# Fitting a nanobody to a Neisseria OST-HTH/LOTUS protein

A loop lysine, held by two acidic residues of the starting nanobody, marks this site on an OST-HTH/LOTUS domain-containing protein from Neisseria. Around it, the target offers several leucines, other charged side chains and a second polar loop.

Target sequence: MDSGSNHAAGTAPNSGIRKKTANELKCDTALMNLLREAIANCRDEDGWAPLSHVGKVINNQSSFDSRNYGYEKLGDLFRAIDIFETKLSENKSQLYVKNKRTK

Starting nanobody: QVQLVESGGGLAQAGGSLRLSCAASGRTFSIKVMAWFRQPPGKEREFVAAGTWSLGTTYYADSVKGRFTISRDNAKNTVYLQMNSLKPEDTAVYYCAADRSEEYWGDYEIDYWGQGTQVTVSS

Predicted complex (target, then binder):
């Protein structure tokens, strides 16, 4: 099987890196495991995790950068993957994420 | 590409007022939101107020509604936070923030941060 992920190491900002599709992202097993585990570490009783906490967990465990997948922000990456659900607080200061597939 | 410099912090008495300023420089044409966050001692940084650049819409944390007002001076690329009826709970380092997106402004996702200015409110 082909080995997989090609890390685009360019220092150029988001220009030139195309957005990976939902299907491409879901096929990246290492990425999916990272995102799911980060949510699991931060989620409340109803499964919702604040994105700020999820981001901190991810950064503590890896050199992850959503821009390498074509997304300016981590929240945009989560919104692109239909496995995850997101919600915003009324003043837009909080984004929450949830794994639709339980636990 | 954007630099933010806060000023106006200091010591205030409960019930008093302070006005914070944030001067933006650099590639400011790309900014869509200006915001204030604060970090109380020993706590996580929290949202205070935001204003969208193009629409003039403002948002506030519930704990400051009616007491704090965010405003702008377009001619100077400067954002203000007027803080009235100060409480000891308002003691924090206040950060100016700017973002290129108006979709949301969680602190993890903010593009540009200032250095912070200390506000101390004594009872």
């Amino acid at each position: 099987m082909d080995s997989g992920s090609n890390h685009a190491a360019g220092t150029a900002p988001n220009s030139g890196i195309r957005k990976k599709t939902a299907n491409e992202l879901k096929c990246d097993t290492a990425l999916m495991n990272l995102l799911r585990e980060a949510i699991a570490n931060c989620r409340d009783e109803d499964g919702w995790a604040p994105l700020s906490h999820v981001g901190k967990v991810i950064n503590n465990q890896s050199s992850f950068d959503s821009r390498n997948y074509g997304y300016e922000k981590l929240g945009d990456l989560f919104r692109a993957i239909d496995i995850f659900e997101t919600k915003l607080s009324e003043n837009k200061s909080q984004l929450y994420v949830k794994n639709k597939r339980t636990k | 590409q954007v630099q933010l410099v806060e000023s106006g912090g200091g010591l205030a008495q409960a019930g008093g007022s302070l006005r914070l300023s944030c001067a933006a420089s650099g590639r400011t044409f790309s900014i869509k939101v200006m915001a204030w966050f604060r970090q109380p001692p020993g706590k996580e940084r929290e949202f205070v107020a935001a204003g969208t650049w193009s629409l003039g819409t403002t948002y506030y944390a519930d704990s400051v509604k009616g007491r704090f007002t965010i405003s702008r001076d377009n001619a100077k690329n400067t954002v203000y936070l007027q803080m009235n009826s100060l409480k000891p709970e308002d003691t924090a380092v206040y950060y100016c923030a700017a973002d290129r997106s108006e979709e949301y402004w969680g602190d993890y996702e903010i593009d540009y941060w200032g250095q912070g200015t200390q506000v101390t409110v004594s009872s």

That lysine is target K73. Numbering runs sequentially along each chain and follows no antibody scheme. Every structure and binding outcome here is a prediction, with no experimental measurement behind it. All substitutions are in the binder, and each mutant is built on and compared with the current lead, initially the starting nanobody.

## T57I and E103Y

Problem: T57 in CDR2 has no steady target contact. E103 in CDR3 forms a salt bridge with target R79 but lies near the like-charged target D76. Do T57I and E103Y together reduce affinity?

Solution: Yes, predicted affinity falls. The mutant has no reliable pose, and neither substitution can be blamed alone.

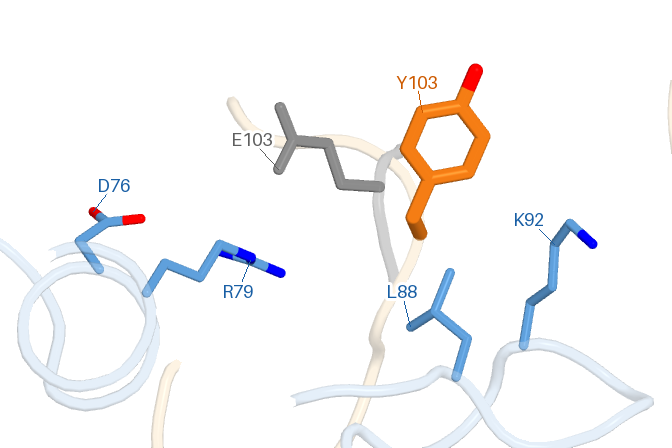
E103Y near target D76, R79, L88 and K92, with the old side chain gray, the new one orange and target residues blue. Here and below, any dashes link polar atoms that lie close in one sampled model; the description keeps to bonds found in a majority of the models.

## D99T

Problem: D99 in CDR3 forms a salt bridge with target K73. True or false: D99T would boost affinity.

Solution: False; predicted affinity stays about level, and the lead is unchanged. T99 makes no steady contact, and binder E109 loses its packing against target L51 and its hydrogen bond to the target L74 backbone. The salt bridge appears dispensable.

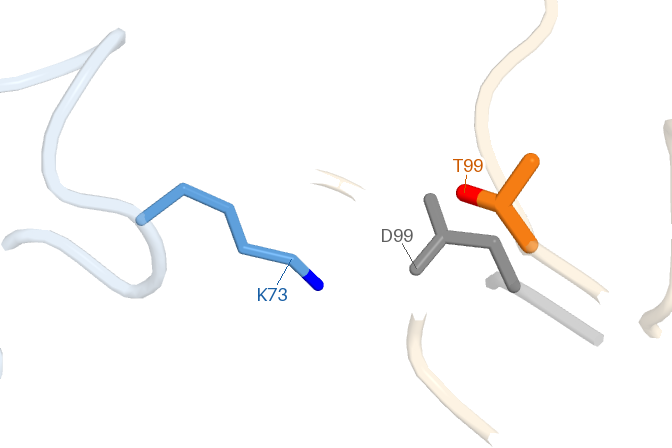
D99T beside target K73.

## Y108K and E109D

Problem: In CDR3, Y108 lies against target S52, G55 and L74 and hydrogen-bonds to target N59. E109 contacts target L51, K73 and L74, with hydrogen bonds to the last two. Is the effect of Y108K with E109D positive, negative or null?

Solution: Negative, as computed, with no dependable pose. Removing the ring, shortening the acid or adding positive charge near target K73 could each contribute.

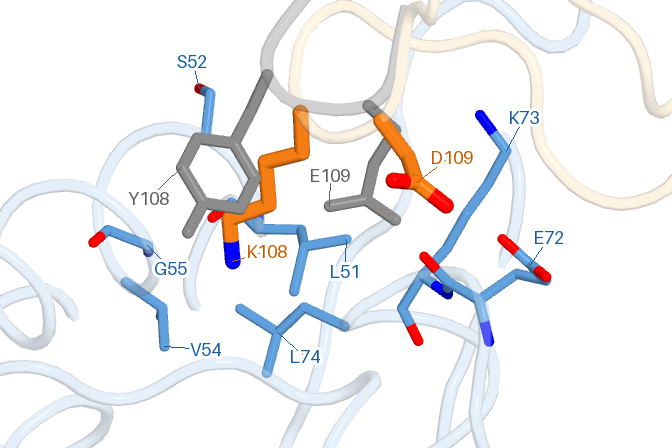
Y108K and E109D overlaid on the lead's pose, near target L51, S52, K73 and L74.

## R100F

Problem: R100 in CDR3 forms a salt bridge with target E72. Would R100F count as affinity maturation?

Solution: No, it erodes predicted affinity, and the binder's placement becomes uncertain. Phenylalanine cannot pair with a carboxylate, which probably explains the loss.

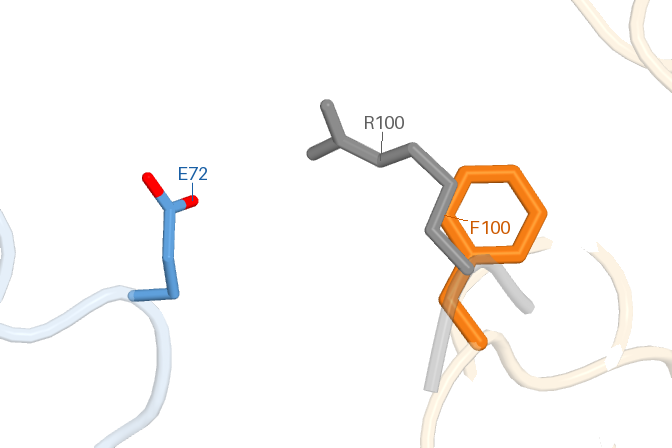
R100F beside target E72.

## Y104E

Problem: Y104 in CDR3 nestles against target L51, L88, K92 and L95 and hydrogen-bonds to the target G75 backbone. Is binding gained or reduced with Y104E?

Solution: Reduced, in the prediction. No clear pose emerges, plausibly because a charge is costly to bury among leucines.

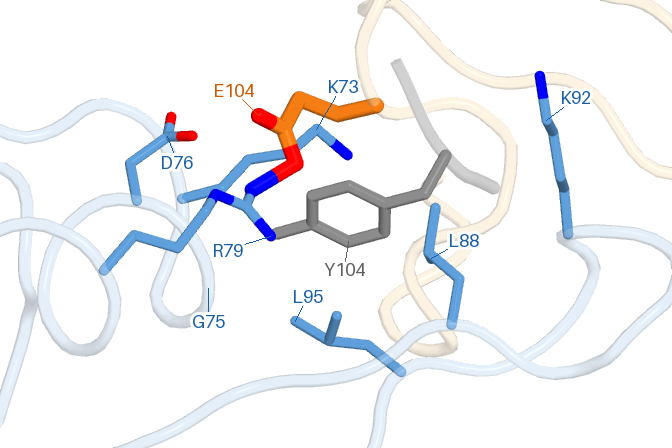
Y104E near target G75, L88, K92 and L95.

## Y104I

Problem: Does Y104I, which replaces the same ring among the target's leucines with an aliphatic group, reduce affinity?

Solution: Yes, modelled affinity drops, and the pose is unresolved. Hydrophobicity alone seems insufficient, since isoleucine lacks tyrosine's reach, flat face and hydroxyl.

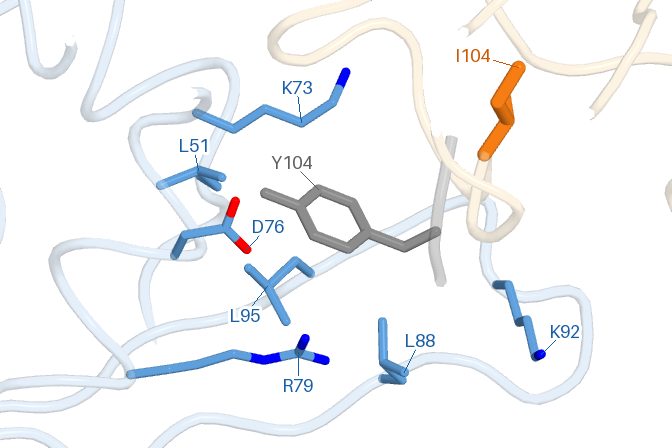
Y104I overlaid on the lead's pose, near target L51, L88 and L95.

## E103Y and Y108S

Problem: E103 still sits by target R79 and D76, and Y108 by target S52, G55, N59 and L74. True or false: E103Y with Y108S would boost affinity.

Solution: True, predicted affinity rises, and this mutant becomes the current lead. Y103 rests against target R79 and L88, while S108 only grazes target S52. Added packing and relief of repulsion from target D76 may outweigh the lost contacts. However, E103Y fares worse when paired with T57I, so credit here belongs to the combination.

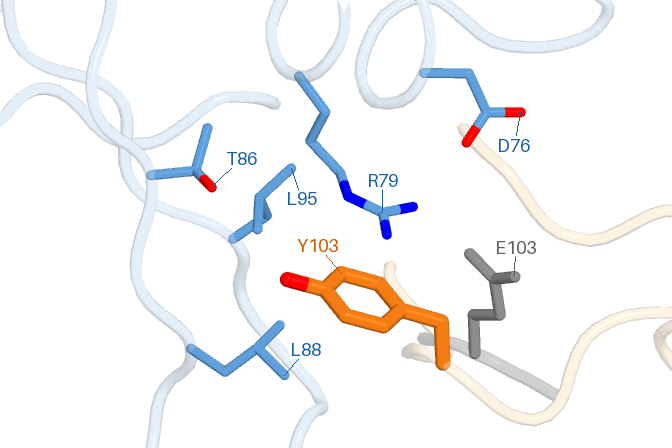
E103Y near target D76, R79 and L88.

## E102W

Problem: E102 in CDR3 only brushes target K92. Is the effect of E102W positive, negative or null?

Solution: Strongly negative for predicted affinity, with no trustworthy pose. So faint a contact does not explain the loss; the bulky ring may disturb the loop's shape.

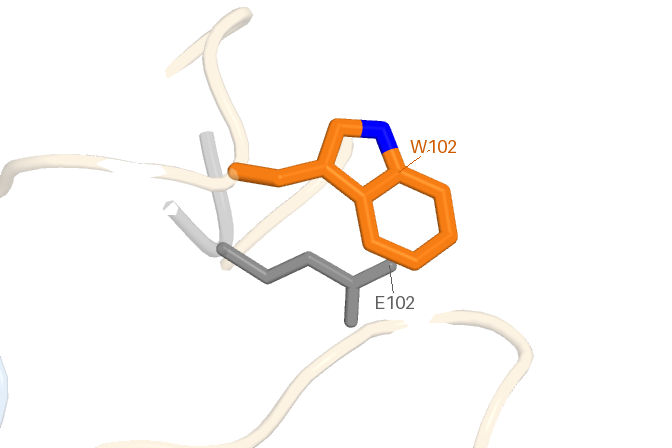
E102W, with no target residue close enough to be drawn.

## Y104W

Problem: In the current lead, Y104 presses against target L51, L88, K92 and L95. Would Y104W mature affinity?

Solution: No, predicted affinity erodes sharply, and no convincing complex forms. The larger ring system probably does not fit the space tyrosine occupies.

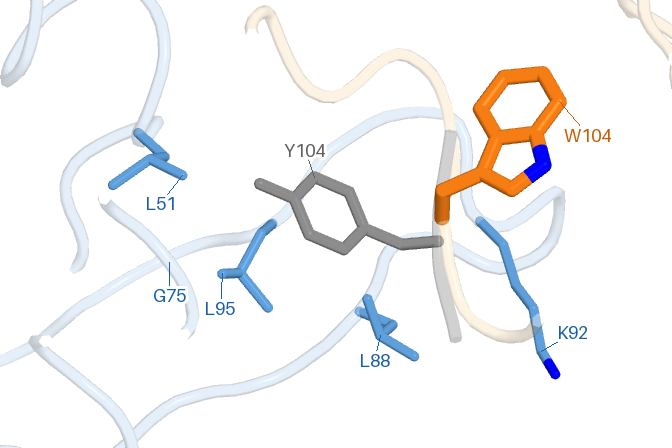
Y104W overlaid on the lead's pose, near target L51, L88, K92 and L95.

## Y59N and W105F

Problem: Y59 in CDR2 contacts target N91 and K92. W105 in CDR3 lies along target N91, K92 and S93, hydrogen-bonding to the backbones of the first two. Is binding gained or reduced with Y59N and W105F?

Solution: Greatly reduced, as modelled, leaving the pose in doubt. Both substitutions shrink side chains that cover the same target loop, and their effects cannot be separated.

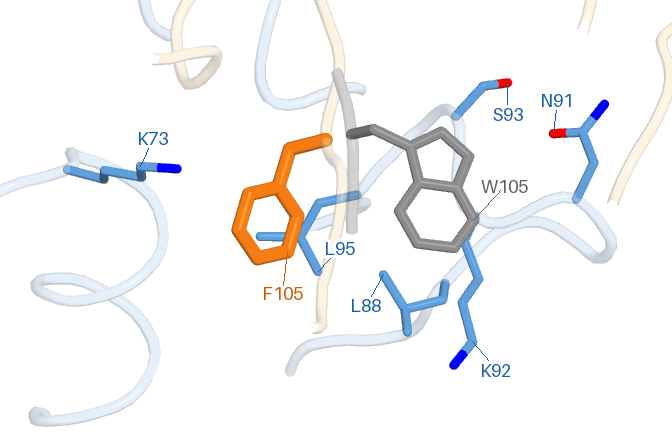
W105F overlaid on the lead's pose, near target N91, K92 and S93.

## D99E

Problem: D99 still pairs with target K73. Does D99E reduce affinity?

Solution: Yes, predicted affinity falls steeply, and the binder cannot be placed reliably. The charge is conserved, so the extra methylene is the likely problem, perhaps through crowding.

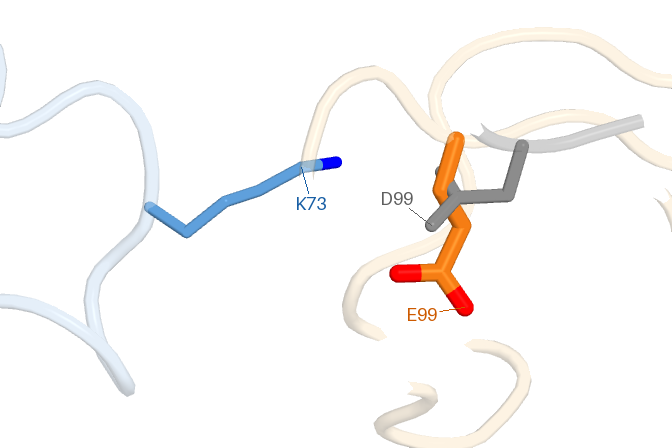
D99E beside target K73.

## Y104D

Problem: Y104 remains against target K92 and the leucine patch. True or false: Y104D would boost affinity.

Solution: False; computed affinity drops a long way, with no settled pose. Like glutamate, aspartate presumably gives up ring packing while bringing charge to a nonpolar surface.

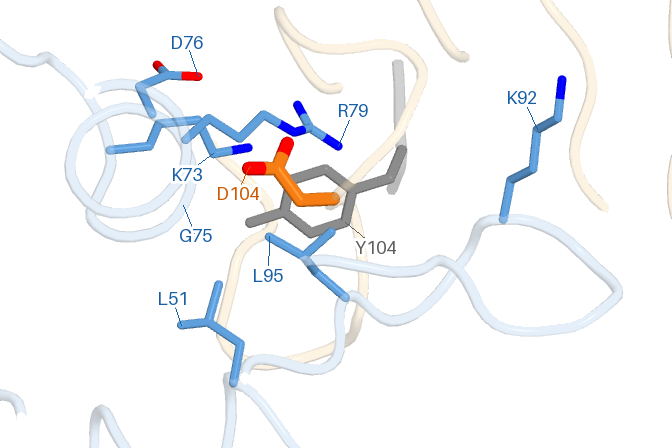
Y104D near target L51, G75, K92 and L95.

## W105V

Problem: W105 covers the target loop from N91 to S93. Is the effect of W105V positive, negative or null?

Solution: Heavily negative, in the prediction, and the pose is uncertain. Short, branched valine probably can neither cover that loop nor offer a side-chain hydrogen bond in compensation.

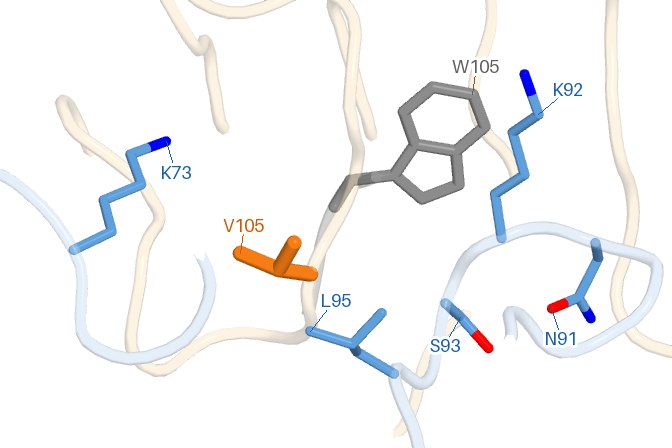
W105V overlaid on the lead's pose, near target N91, K92 and S93.

## W105Q

Problem: W105 lies along that same target loop and hydrogen-bonds to its backbone. Would W105Q be an affinity-maturing change?

Solution: Yes, predicted affinity improves, and this mutant becomes the current lead. The pose shifts: Q105 contacts target G75 and L95 and hydrogen-bonds to target D76 and the G75 backbone. Binder F47 and Y59 leave target N91 and gain target K92 and L88, respectively. Binder Y103 loses target L88, and binder K65 approaches the like-charged target K92. The flexible amide seems to support an alternative fit that is worth these costs.

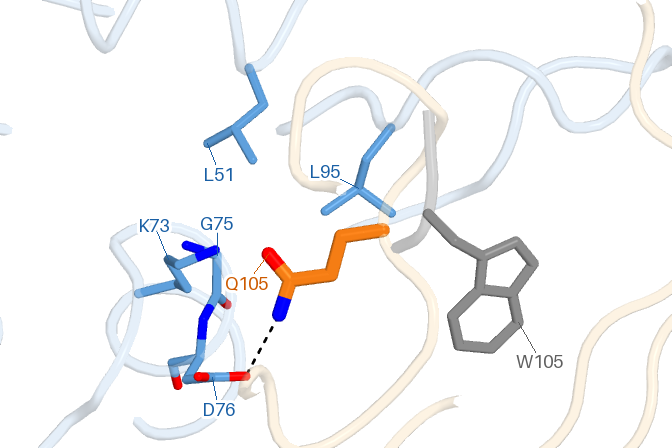
W105Q near target G75, D76 and L95, with the old binder overlaid on the new pose.

## Y103A and G106P

Problem: Y103 now leans on target R79 and hydrogen-bonds to the target G75 backbone. G106 in CDR3 skims target L88, K92, S93 and Q94. Is binding gained or reduced with Y103A and G106P?

Solution: Predicted binding is much reduced, with no credible pose. Alanine removes the ring and proline restricts the backbone; either could be responsible.

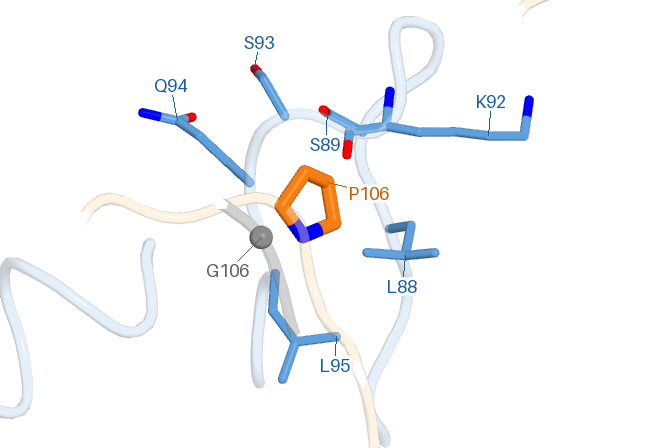
G106P overlaid on the lead's pose, near target L88, K92, S93 and Q94.

## Y104D and S108K

Problem: Y104 now contacts target L88 and K92, hydrogen-bonding to the latter's backbone, while S108 lightly touches target S52. Do Y104D and S108K reduce affinity?

Solution: Yes, the expected loss is large, and the pose is undetermined. Y104D alone is damaging in an earlier lead and may suffice here; the share of S108K is unknown.

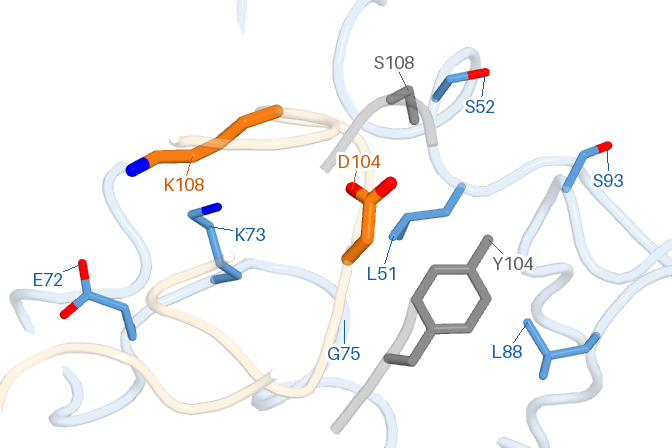
Y104D and S108K overlaid on the lead's pose, near target S52, K73 and L88.

## S101T and Y104S

Problem: S101 in CDR3 sits against target K73, and Y104 against target L88 and K92. True or false: S101T with Y104S would boost affinity.

Solution: False; predicted affinity plunges, and no firm pose results. Serine's hydroxyl probably cannot reach where tyrosine's does, though the added methyl of T101 may also matter.

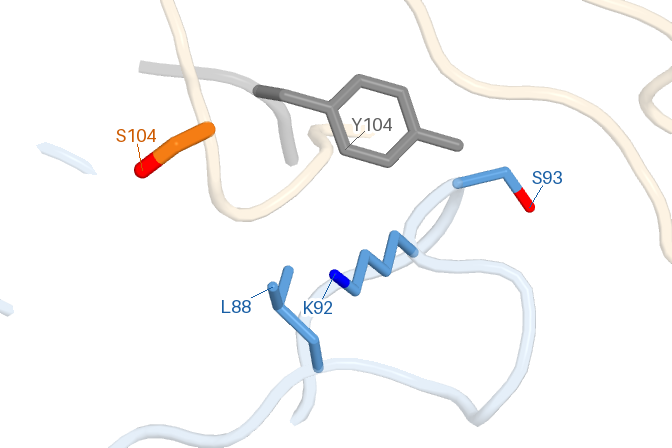
Y104S near target L88, K92 and S93.

## D99G

Problem: D99 keeps its salt bridge with target K73 in the shifted pose. Is the effect of D99G positive, negative or null?

Solution: Positive, as computed, and this mutant becomes the current lead. G99 has no steady target contact, and hydrogen bonds disappear between binder Q105 and target G75 and between binder E109 and target K73. The contacts do not explain the gain. With threonine neutral and glutamate harmful in earlier leads, room or backbone freedom may matter more here than charge.

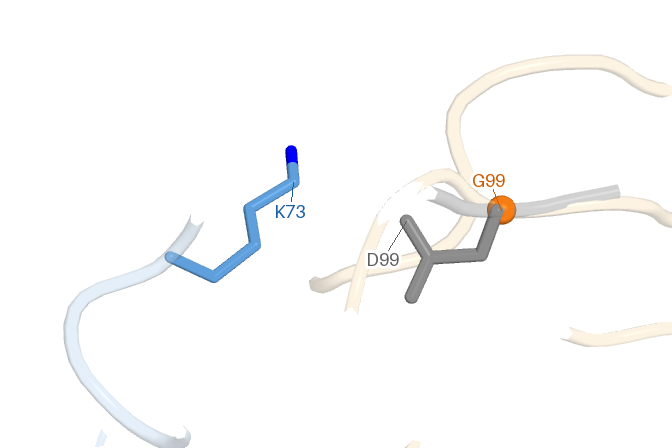
D99G beside target K73.

## Y104F

Problem: Y104 rests on target L88 and hydrogen-bonds to the target K92 backbone. Would Y104F mature affinity?

Solution: No, it severely erodes predicted affinity and leaves no reliable pose. Only the hydroxyl is removed, which suggests that its hydrogen bonding helps position the ring.

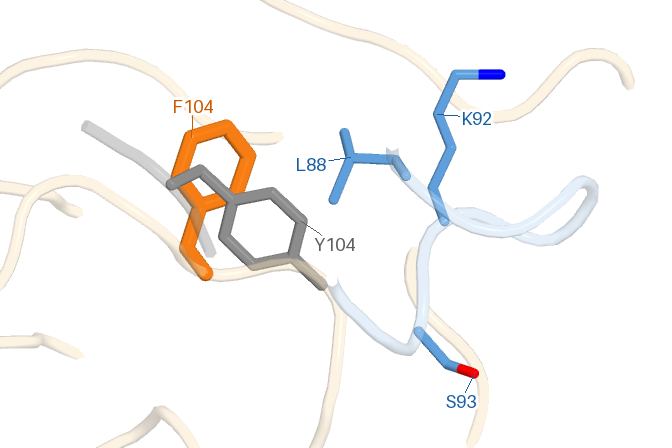
Y104F overlaid on the lead's pose, near target L88, K92 and S93.

## The final design

The best design carries D99G, E103Y, W105Q and Y108S. It has a confidently modelled interface and is predicted to bind far better than the starting nanobody.

Final sequence: QVQLVESGGGLAQAGGSLRLSCAASGRTFSIKVMAWFRQPPGKEREFVAAGTWSLGTTYYADSVKGRFTISRDNAKNTVYLQMNSLKPEDTAVYYCAAGRSEYYQGDSEIDYWGQGTQVTVSS

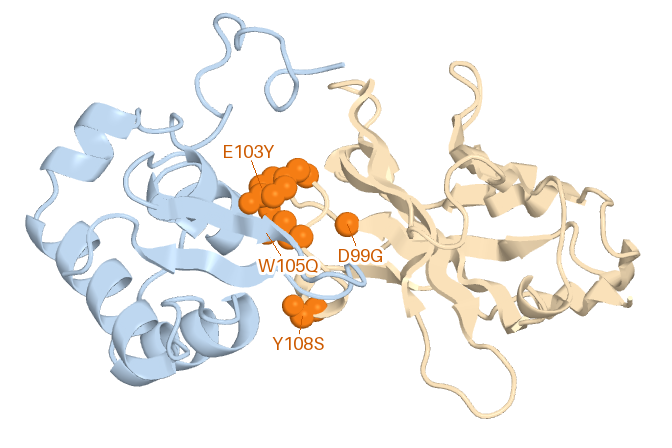
The final complex, with the target pale blue, the binder pale orange and side chains that differ from the start as orange spheres.

## What this target wants

The predictions favor an interface carried mainly by CDR3. The clearest preference is tyrosine at binder position 104, meeting target L88 and the K92 backbone; acidic, aliphatic and other aromatic replacements all fare worse. Position 105 favors glutamine, which reaches target G75, D76 and L95. Tyrosine at 103, against target R79, is favored together with serine at 108, and position 99 does best as glycine. Outside CDR3, binder F47 and Y59 add packing against target K92 and L88.

Complementary charges surround these contacts: binder R100 pairs with target E72, binder E102 with target K19, binder D111 with target K73, and binder D62 with target K92. The predictions favor keeping R100 and E102 over the aromatic replacements tried, and avoiding glutamate at 99, valine at 105 and, most consistently, the loss of tyrosine at 104.